Client: The target is an HPF/RaiA family ribosome-associated protein from an Acidobacteriota bacterium.

Target sequence: MGVSIELQNLGDAQLCREITAQVEHALSDRRGAWRVSIAASRASENWEMRIEGPHGFERSYSLAGSAGEHQPEAIRRLIAQLVPPNRLP

Starting minibinder sequence: NLSSSEEEAIEELEEMLEDLEEVLEFDLENGIGMSKKNIKKALKIIKKLMKAVKKRDKKKIKKLLKKYKKDFKELGLEKYYKVAEKIVKKMFN

Co-folded model of the target and the binder:
């Protein structure tokens, strides 16, 4: 199991720490290798999140600050809505 | 007669198809991804492929994968198709 997290241009180091912990918590029990990237864009107030998993699994979501989606726990809940839970053996 | 490496490739494909089935069922239940009609179509295709995988019929697996190439593309599953195609190539060395 493994979760790789890349955060780009989000600014606040404390916030990035909290987001990292929430993303790891959301995916830590999944089998296979997972990668999550979140990047701020100069073209939009939205952050672009991309989730990659085994066998070509890929999900993208635009995180709107105005909807509260920049909060770490909101990101964890969104990941749970976008990624099926693993069933343990 | 399947070699040990051919059996490993078939098991790898089985795992991939099981994972894809779980993703599609999750999407159907939660109303995300493609339309319900398209998810159900994808699931029928996956179940036909899985039937051949459980029989360890590598020729039928290859035939079905080729048959459904266009469907995978139209359903937005092209990345999964490419992974499956790579695995099937291992079945034929």
């Amino acid at each position: 199991m493994g979760v790789s997290i890349e955060l780009q241009n989000l600014g606040d180091a404390q916030l990035c720490r909290e987001i990292t912990a929430q993303v790891e918590h959301a995916l830590s029990d999944r089998r296979g290798a997972w990668r999550v990237s979140i990047a701020a864009s100069r073209a939009s107030e939205n952050w672009e999140m991309r989730i990659e998993g085994p066998h070509g699994f890929e999900r993208s979501y635009s995180l709107a600050g105005s909807a509260g989606e920049h909060q770490p726990e909101a990101i964890r809940r969104l990941i749970a809505q976008l990624v099926p839970p693993n069933r343990l053996p | 007669n399947l070699s040990s490496s051919e059996e490993e490739a078939i098991e790898e494909l089985e795992e991939m198809l099981e994972d894809l089935e779980e993703v599609l069922e999750f999407d159907l239940e939660n109303g995300i991804g493609m339309s319900k009609k398209n998810i159900k179509k994808a699931l029928k295709i996956i179940k036909k492929l899985m039937k051949a995988v459980k029989k360890r019929d590598k020729k039928k697996i290859k035939k079905l994968l080729k048959k459904y190439k266009k469907d995978f593309k139209e359903l937005g599953l092209e990345k999964y198709y490419k992974v499956a195609e790579k695995i099937v190539k291992k079945m034929f060395n």

Consultant: All the complexes are models, and the binding outcomes drawn from them are predictions, not measurements.

Client: What does F26Y do? The binder's Phe26, in helix 1, lies against the target stretch from Gln81 to Pro85.

Consultant: It is predicted to be neutral, so the starting design remains the incumbent. Tyr26 hydrogen-bonds to the backbone of target Ala80 and Gln81, but loses close contact with Leu82 and Val83. The gains and losses may cancel.

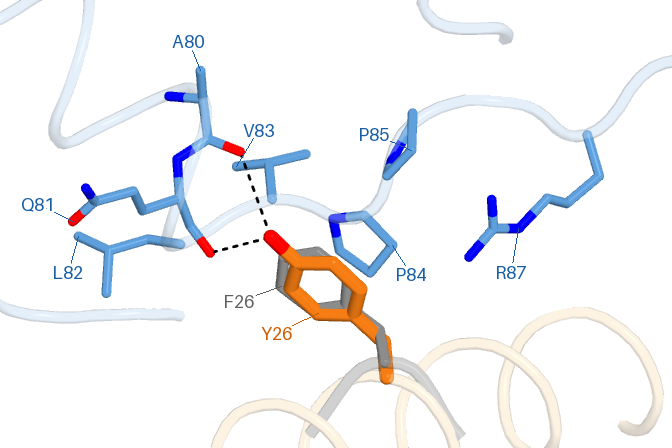
F26Y beside target Ala80 to Pro85, with the old side chain gray, the new one orange and target residues blue. The close-ups each come from a single predicted structure, whose polar contacts are dashed; some don't hold up in repeat predictions, and the text doesn't count them.

Client: And E15D? Glu15, also in helix 1, only grazes the target's Arg31 and His55.

Consultant: Predicted binding is essentially unchanged, and the incumbent stays. Asp15 forms salt bridges with target Arg31 and Arg87, yet these bring no clear benefit in this mutant.

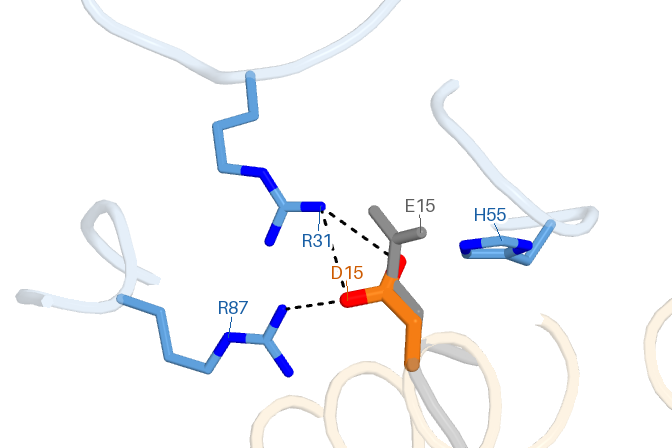
E15D with target Arg31, His55 and Arg87.

Client: In the binder's helix 4, Tyr80 rests on target His55 and Gly56. What about Y80H?

Consultant: That is predicted to impair binding severely. The mutant has no reliable placement on the target. Histidine's smaller, more polar ring probably covers this loop less well.

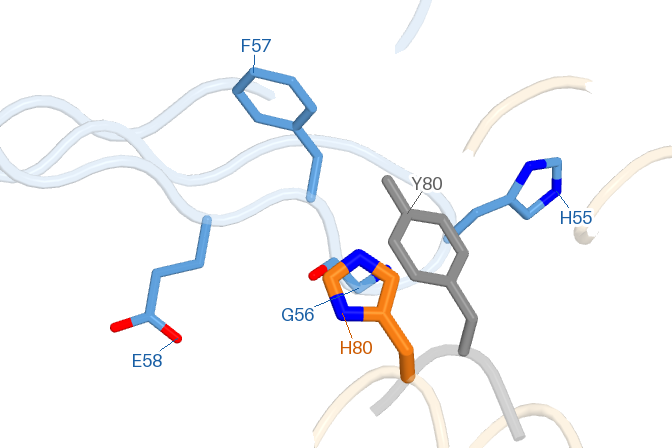
Y80H with target His55 through Glu58.

Client: How does F26P fare, replacing the ring that meets target Gln81 to Pro85?

Consultant: The predicted effect is strongly negative, with no dependable docking. Proline removes the aromatic surface and is also likely to distort helix 1.

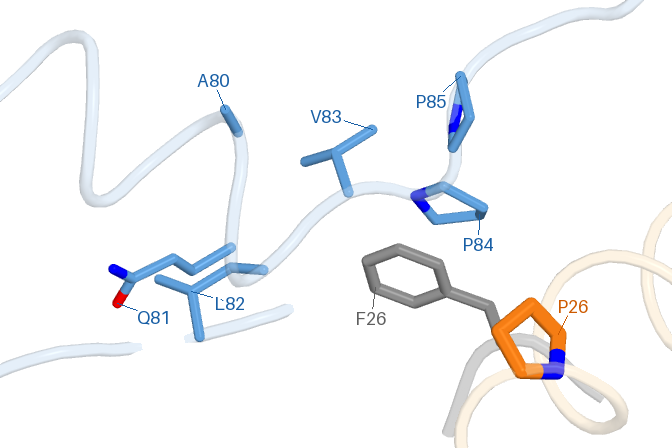
F26P overlaid on the earlier design's pose, beside target Ala80 to Pro85.

Client: Asp27 in helix 1 forms a salt bridge with target Arg59. What happens with D27K?

Consultant: It is predicted to be highly deleterious, and the binder's position becomes uncertain. Lysine would put a positive charge near the arginine, plausibly turning attraction into repulsion.

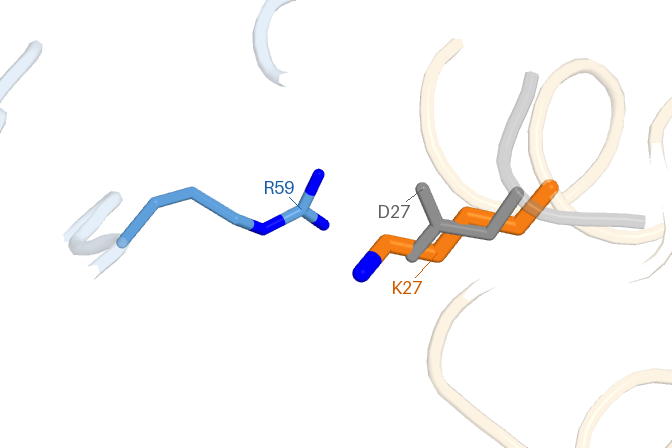
D27K overlaid on the earlier design's pose, with target Arg59.

Client: Does E22R matter? Glu22, in helix 1, just brushes target Pro84.

Consultant: It is predicted to be tolerated, without displacing the incumbent. Arg22 hydrogen-bonds to the target's Pro85 backbone and lies along Arg87. Bringing two positive side chains together may offset those contacts.

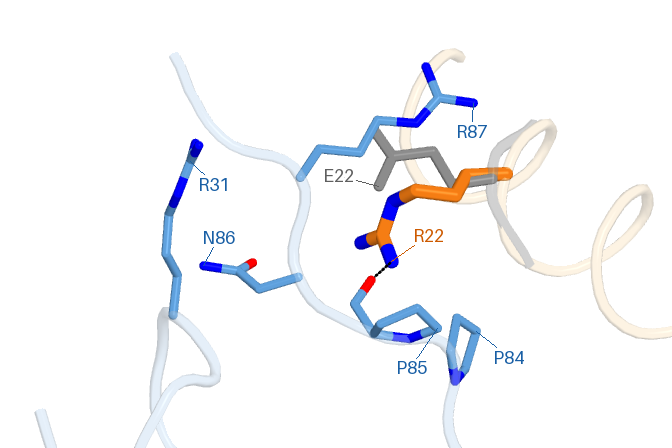
E22R with target Arg31 and Pro84 through Arg87.

Client: Gly33 sits in a binder loop and has no consistent target contact. What about G33E?

Consultant: The change is predicted to impair binding, and no trustworthy complex emerges. Lost contacts cannot explain that; perhaps the loop needs glycine's backbone freedom.

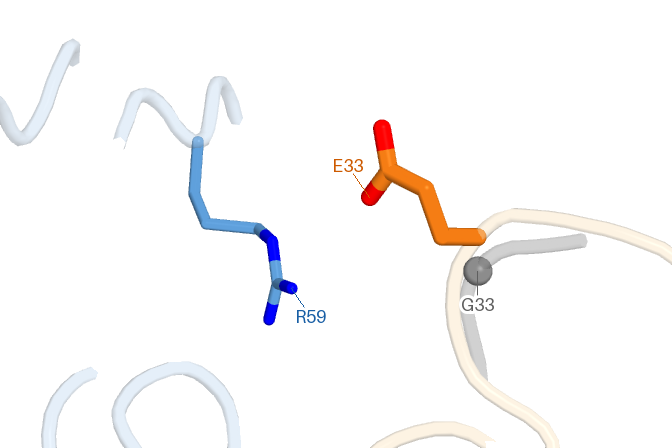
G33E with target Arg59.

Client: What if Y80S replaces the tyrosine over target His55 and Gly56?

Consultant: The modelled interface deteriorates sharply, leaving no settled binding arrangement. Serine keeps a hydroxyl but has no ring, suggesting that the ring is what counts.

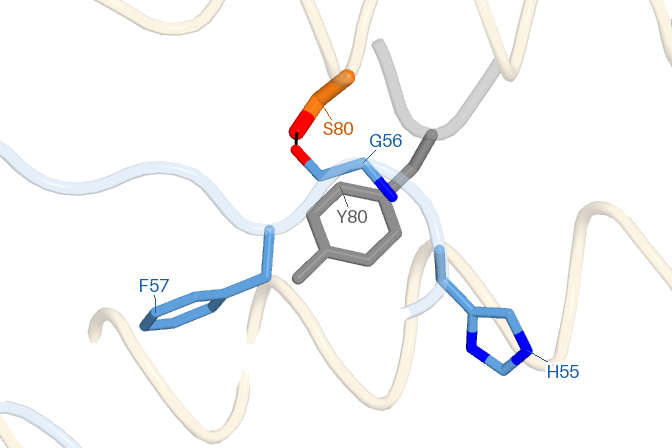
Y80S with target His55, Gly56 and Phe57.

Client: And Y80W, at that same contact with His55 and Gly56?

Consultant: It is predicted to improve binding, and this mutant becomes the incumbent. Trp80 keeps both contacts, reaches target Phe57 and hydrogen-bonds to the Gly56 backbone. The indole offers a broader face and an NH donor, both of which seem to suit this loop.

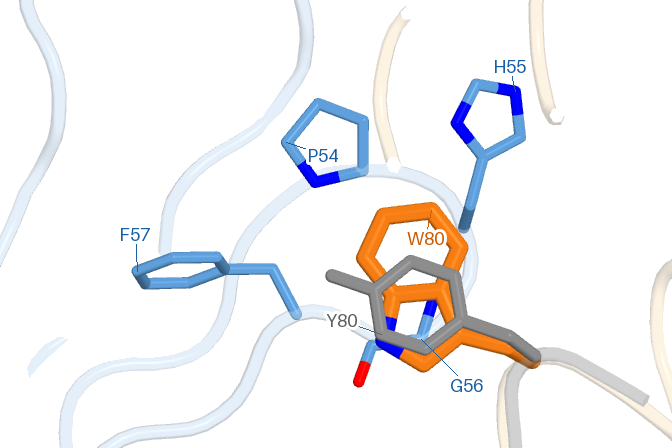
Y80W with target Pro54 through Phe57.

Client: Met16 in helix 1 also leans on target His55. What does M16E do to the Trp80 design?

Consultant: It is predicted to be very damaging, and the model cannot place the binder convincingly. Burying a carboxylate where a nonpolar chain met the histidine is probably costly.

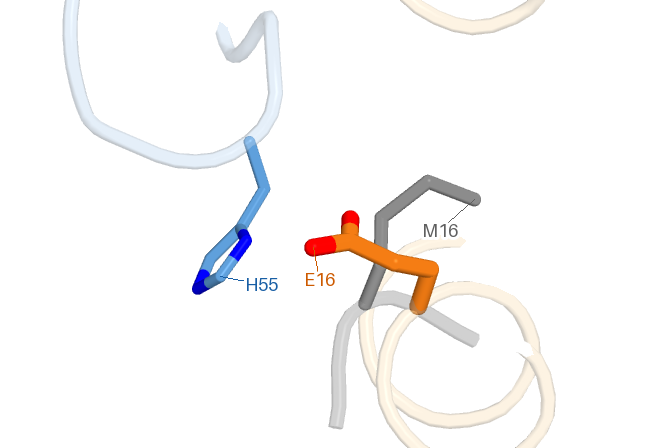
M16E with target His55.

Client: What about M16N, an uncharged replacement for the methionine against His55?

Consultant: Here the predicted effect is heavily negative, again without a credible complex. Charge alone therefore seems insufficient to explain M16E. Both replacements are polar, and both give up methionine's flexible hydrophobic surface.

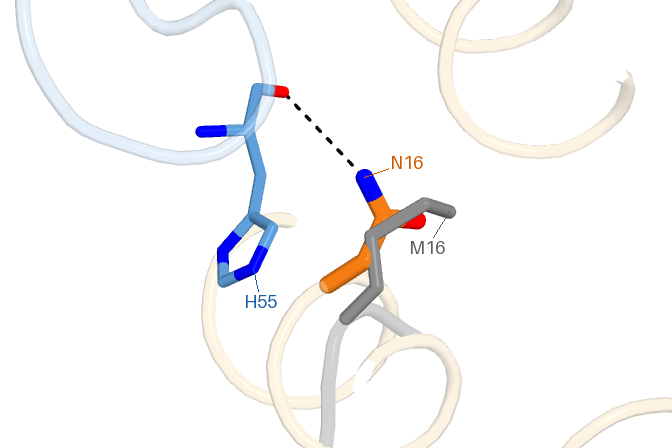
M16N with target His55.

Client: How does W80N fare? Trp80 covers target His55 to Phe57 and bonds to the Gly56 backbone.

Consultant: It is predicted to be severely deleterious, with the docking left unresolved. Asparagine can donate a hydrogen bond, but presumably lacks the reach and area of a large ring.

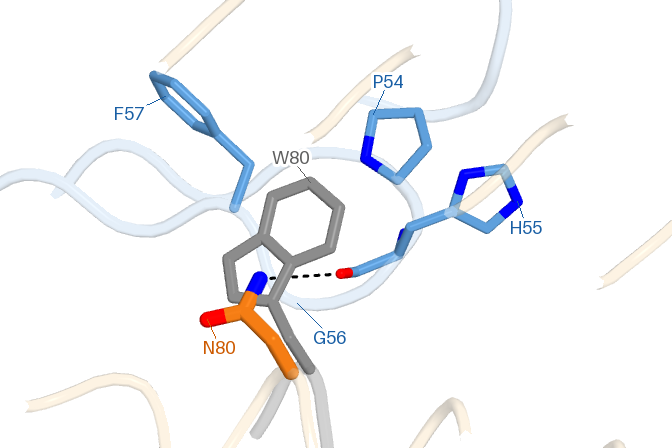
W80N with target Pro54 through Phe57.

Client: In the incumbent, Phe26 touches target Gln81, Val83, Pro84 and Pro85. What does F26M do?

Consultant: The modelled interface deteriorates greatly, and no well-defined complex remains. Since tyrosine is tolerated while methionine and proline are not, this proline-rich patch appears to want a flat aromatic ring, beyond mere hydrophobicity.

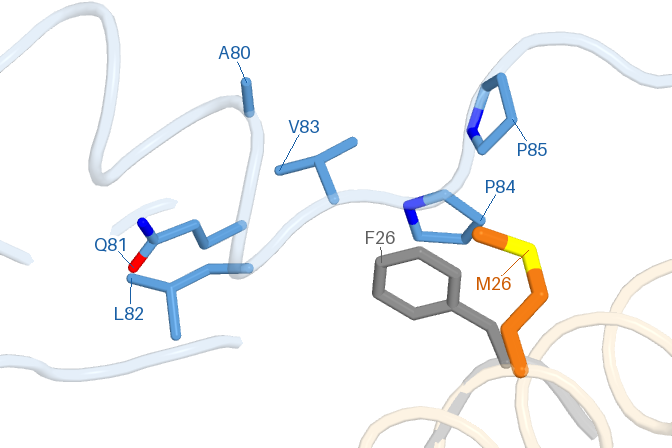
F26M overlaid on the earlier design's pose, beside target Ala80 to Pro85.

Client: Val23, in helix 1, nestles against target Phe57 and Pro84. And V23L?

Consultant: It is predicted to impair binding drastically, leaving the binder's placement in doubt. Leucine is also nonpolar but longer, so it may crowd a space that valine already fills.

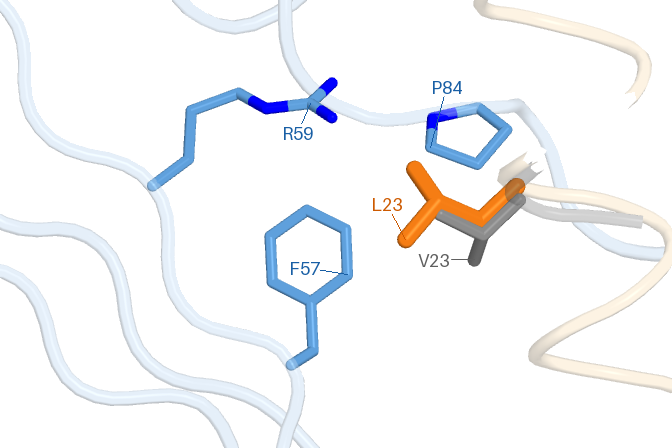
V23L with target Phe57, Arg59 and Pro84.

Client: What about E22Q? In the incumbent, Glu22 lies against target Arg87 and forms a salt bridge with it.

Consultant: This is predicted to be beneficial, so Gln22 joins Trp80 in the incumbent. Glutamine gives up the salt bridge but stays against Arg87 and hydrogen-bonds to the target's Pro85 backbone. The binder's Glu18 also gains contact with Arg87. The amide may help by donating that bond without the positive charge arginine brought, though Arg22 was assessed in an earlier design.

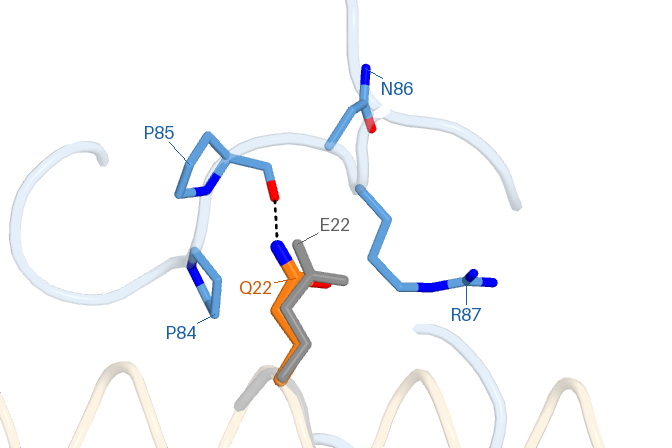
E22Q with target Pro84 through Arg87.

Client: What does E15D do in this background, where Glu15 only skims target His55 and Arg87?

Consultant: The modelled interface improves, and Asp15 is carried forward. It makes a salt bridge and a backbone hydrogen bond with target Arg87. The same change was neutral in the starting design, so its value seems to depend on context. Perhaps Gln22 and Glu18 now position the arginine for the shorter acid, but a role for Trp80 cannot be excluded.

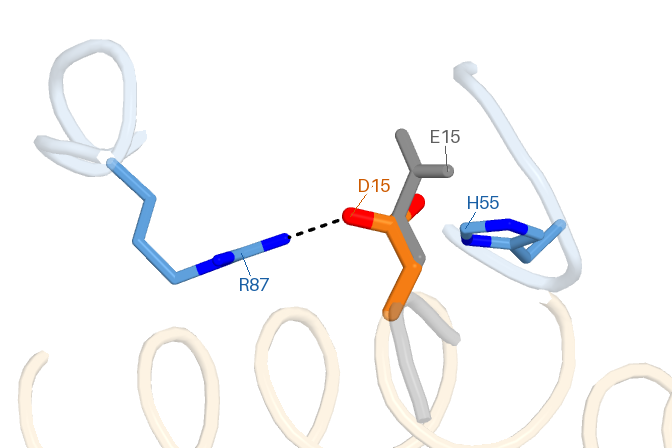
E15D with target His55 and Arg87.

Client: Glu25 is in helix 1, with no lasting target contact. What about E25I?

Consultant: It is predicted to be neutral, and the incumbent keeps Glu25. Isoleucine does not engage the target either, which probably explains why so different a side chain is accepted.

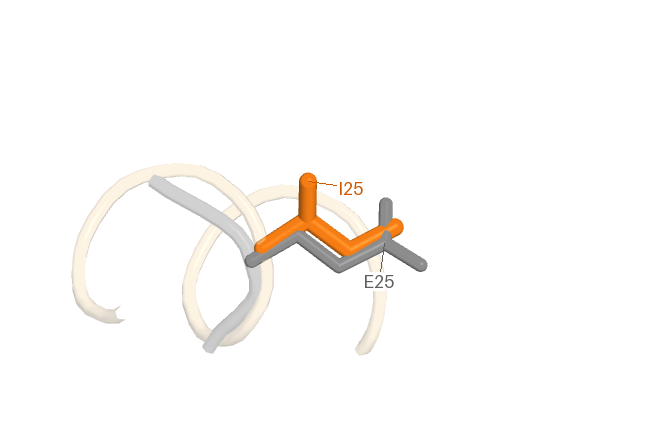
E25I, with no target residue near enough to be drawn.

Client: And W80Y, replacing the indole that spans target His55 to Phe57 and bonds to Gly56?

Consultant: The predicted effect is negative, so Trp80 stays. Tyr80 touches all three residues but lacks the hydrogen bond to the Gly56 backbone. That suggests the bond contributes to tryptophan's advantage, although ring size may matter too.

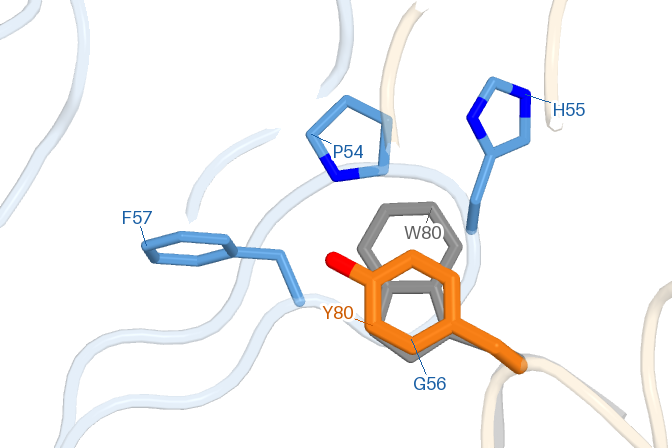
W80Y with target Pro54 through Phe57.

Client: Which design comes out best overall?

Consultant: The one combining E15D, E22Q and Y80W. Its modelled interface is confident, and it is predicted to bind far better than the starting design.

Final sequence: NLSSSEEEAIEELEDMLEDLEQVLEFDLENGIGMSKKNIKKALKIIKKLMKAVKKRDKKKIKKLLKKYKKDFKELGLEKWYKVAEKIVKKMFN

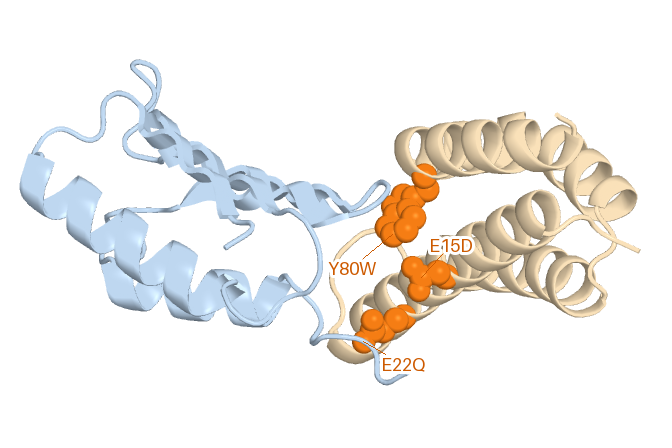
The final complex, with the target pale blue, the binder pale orange and the side chains that differ from the start as orange spheres.

Client: What does this target want from a binder?

Consultant: The predictions favor close coverage of two target regions. Around His55 to Phe57, they favor a large aromatic at binder position 80, ideally tryptophan bonding to the Gly56 backbone, with nonpolar Met16 against His55 and compact Val23 against Phe57. Along Gln81 to Pro85, they favor phenylalanine or tyrosine at binder position 26.

Polar contacts complete the modelled interface. The binder's Asp27 pairs with target Arg59, its Gln22 bonds to the Pro85 backbone, and its Asp15, Glu18 and Asp19 pair with Arg87. Binder Asp19 and Val83 also meet target His55, and binder Lys79 pairs with Glu58, though the value of those contacts is untested.

The predictions argue against smaller polar residues at binder position 80, polar ones at 16, leucine at 23, non-aromatic residues at 26, a positive charge at 27 and glutamate in place of Gly33. Extra hydrogen bonds or salt bridges do not guarantee a predicted gain, so each needs judging alongside its neighbors.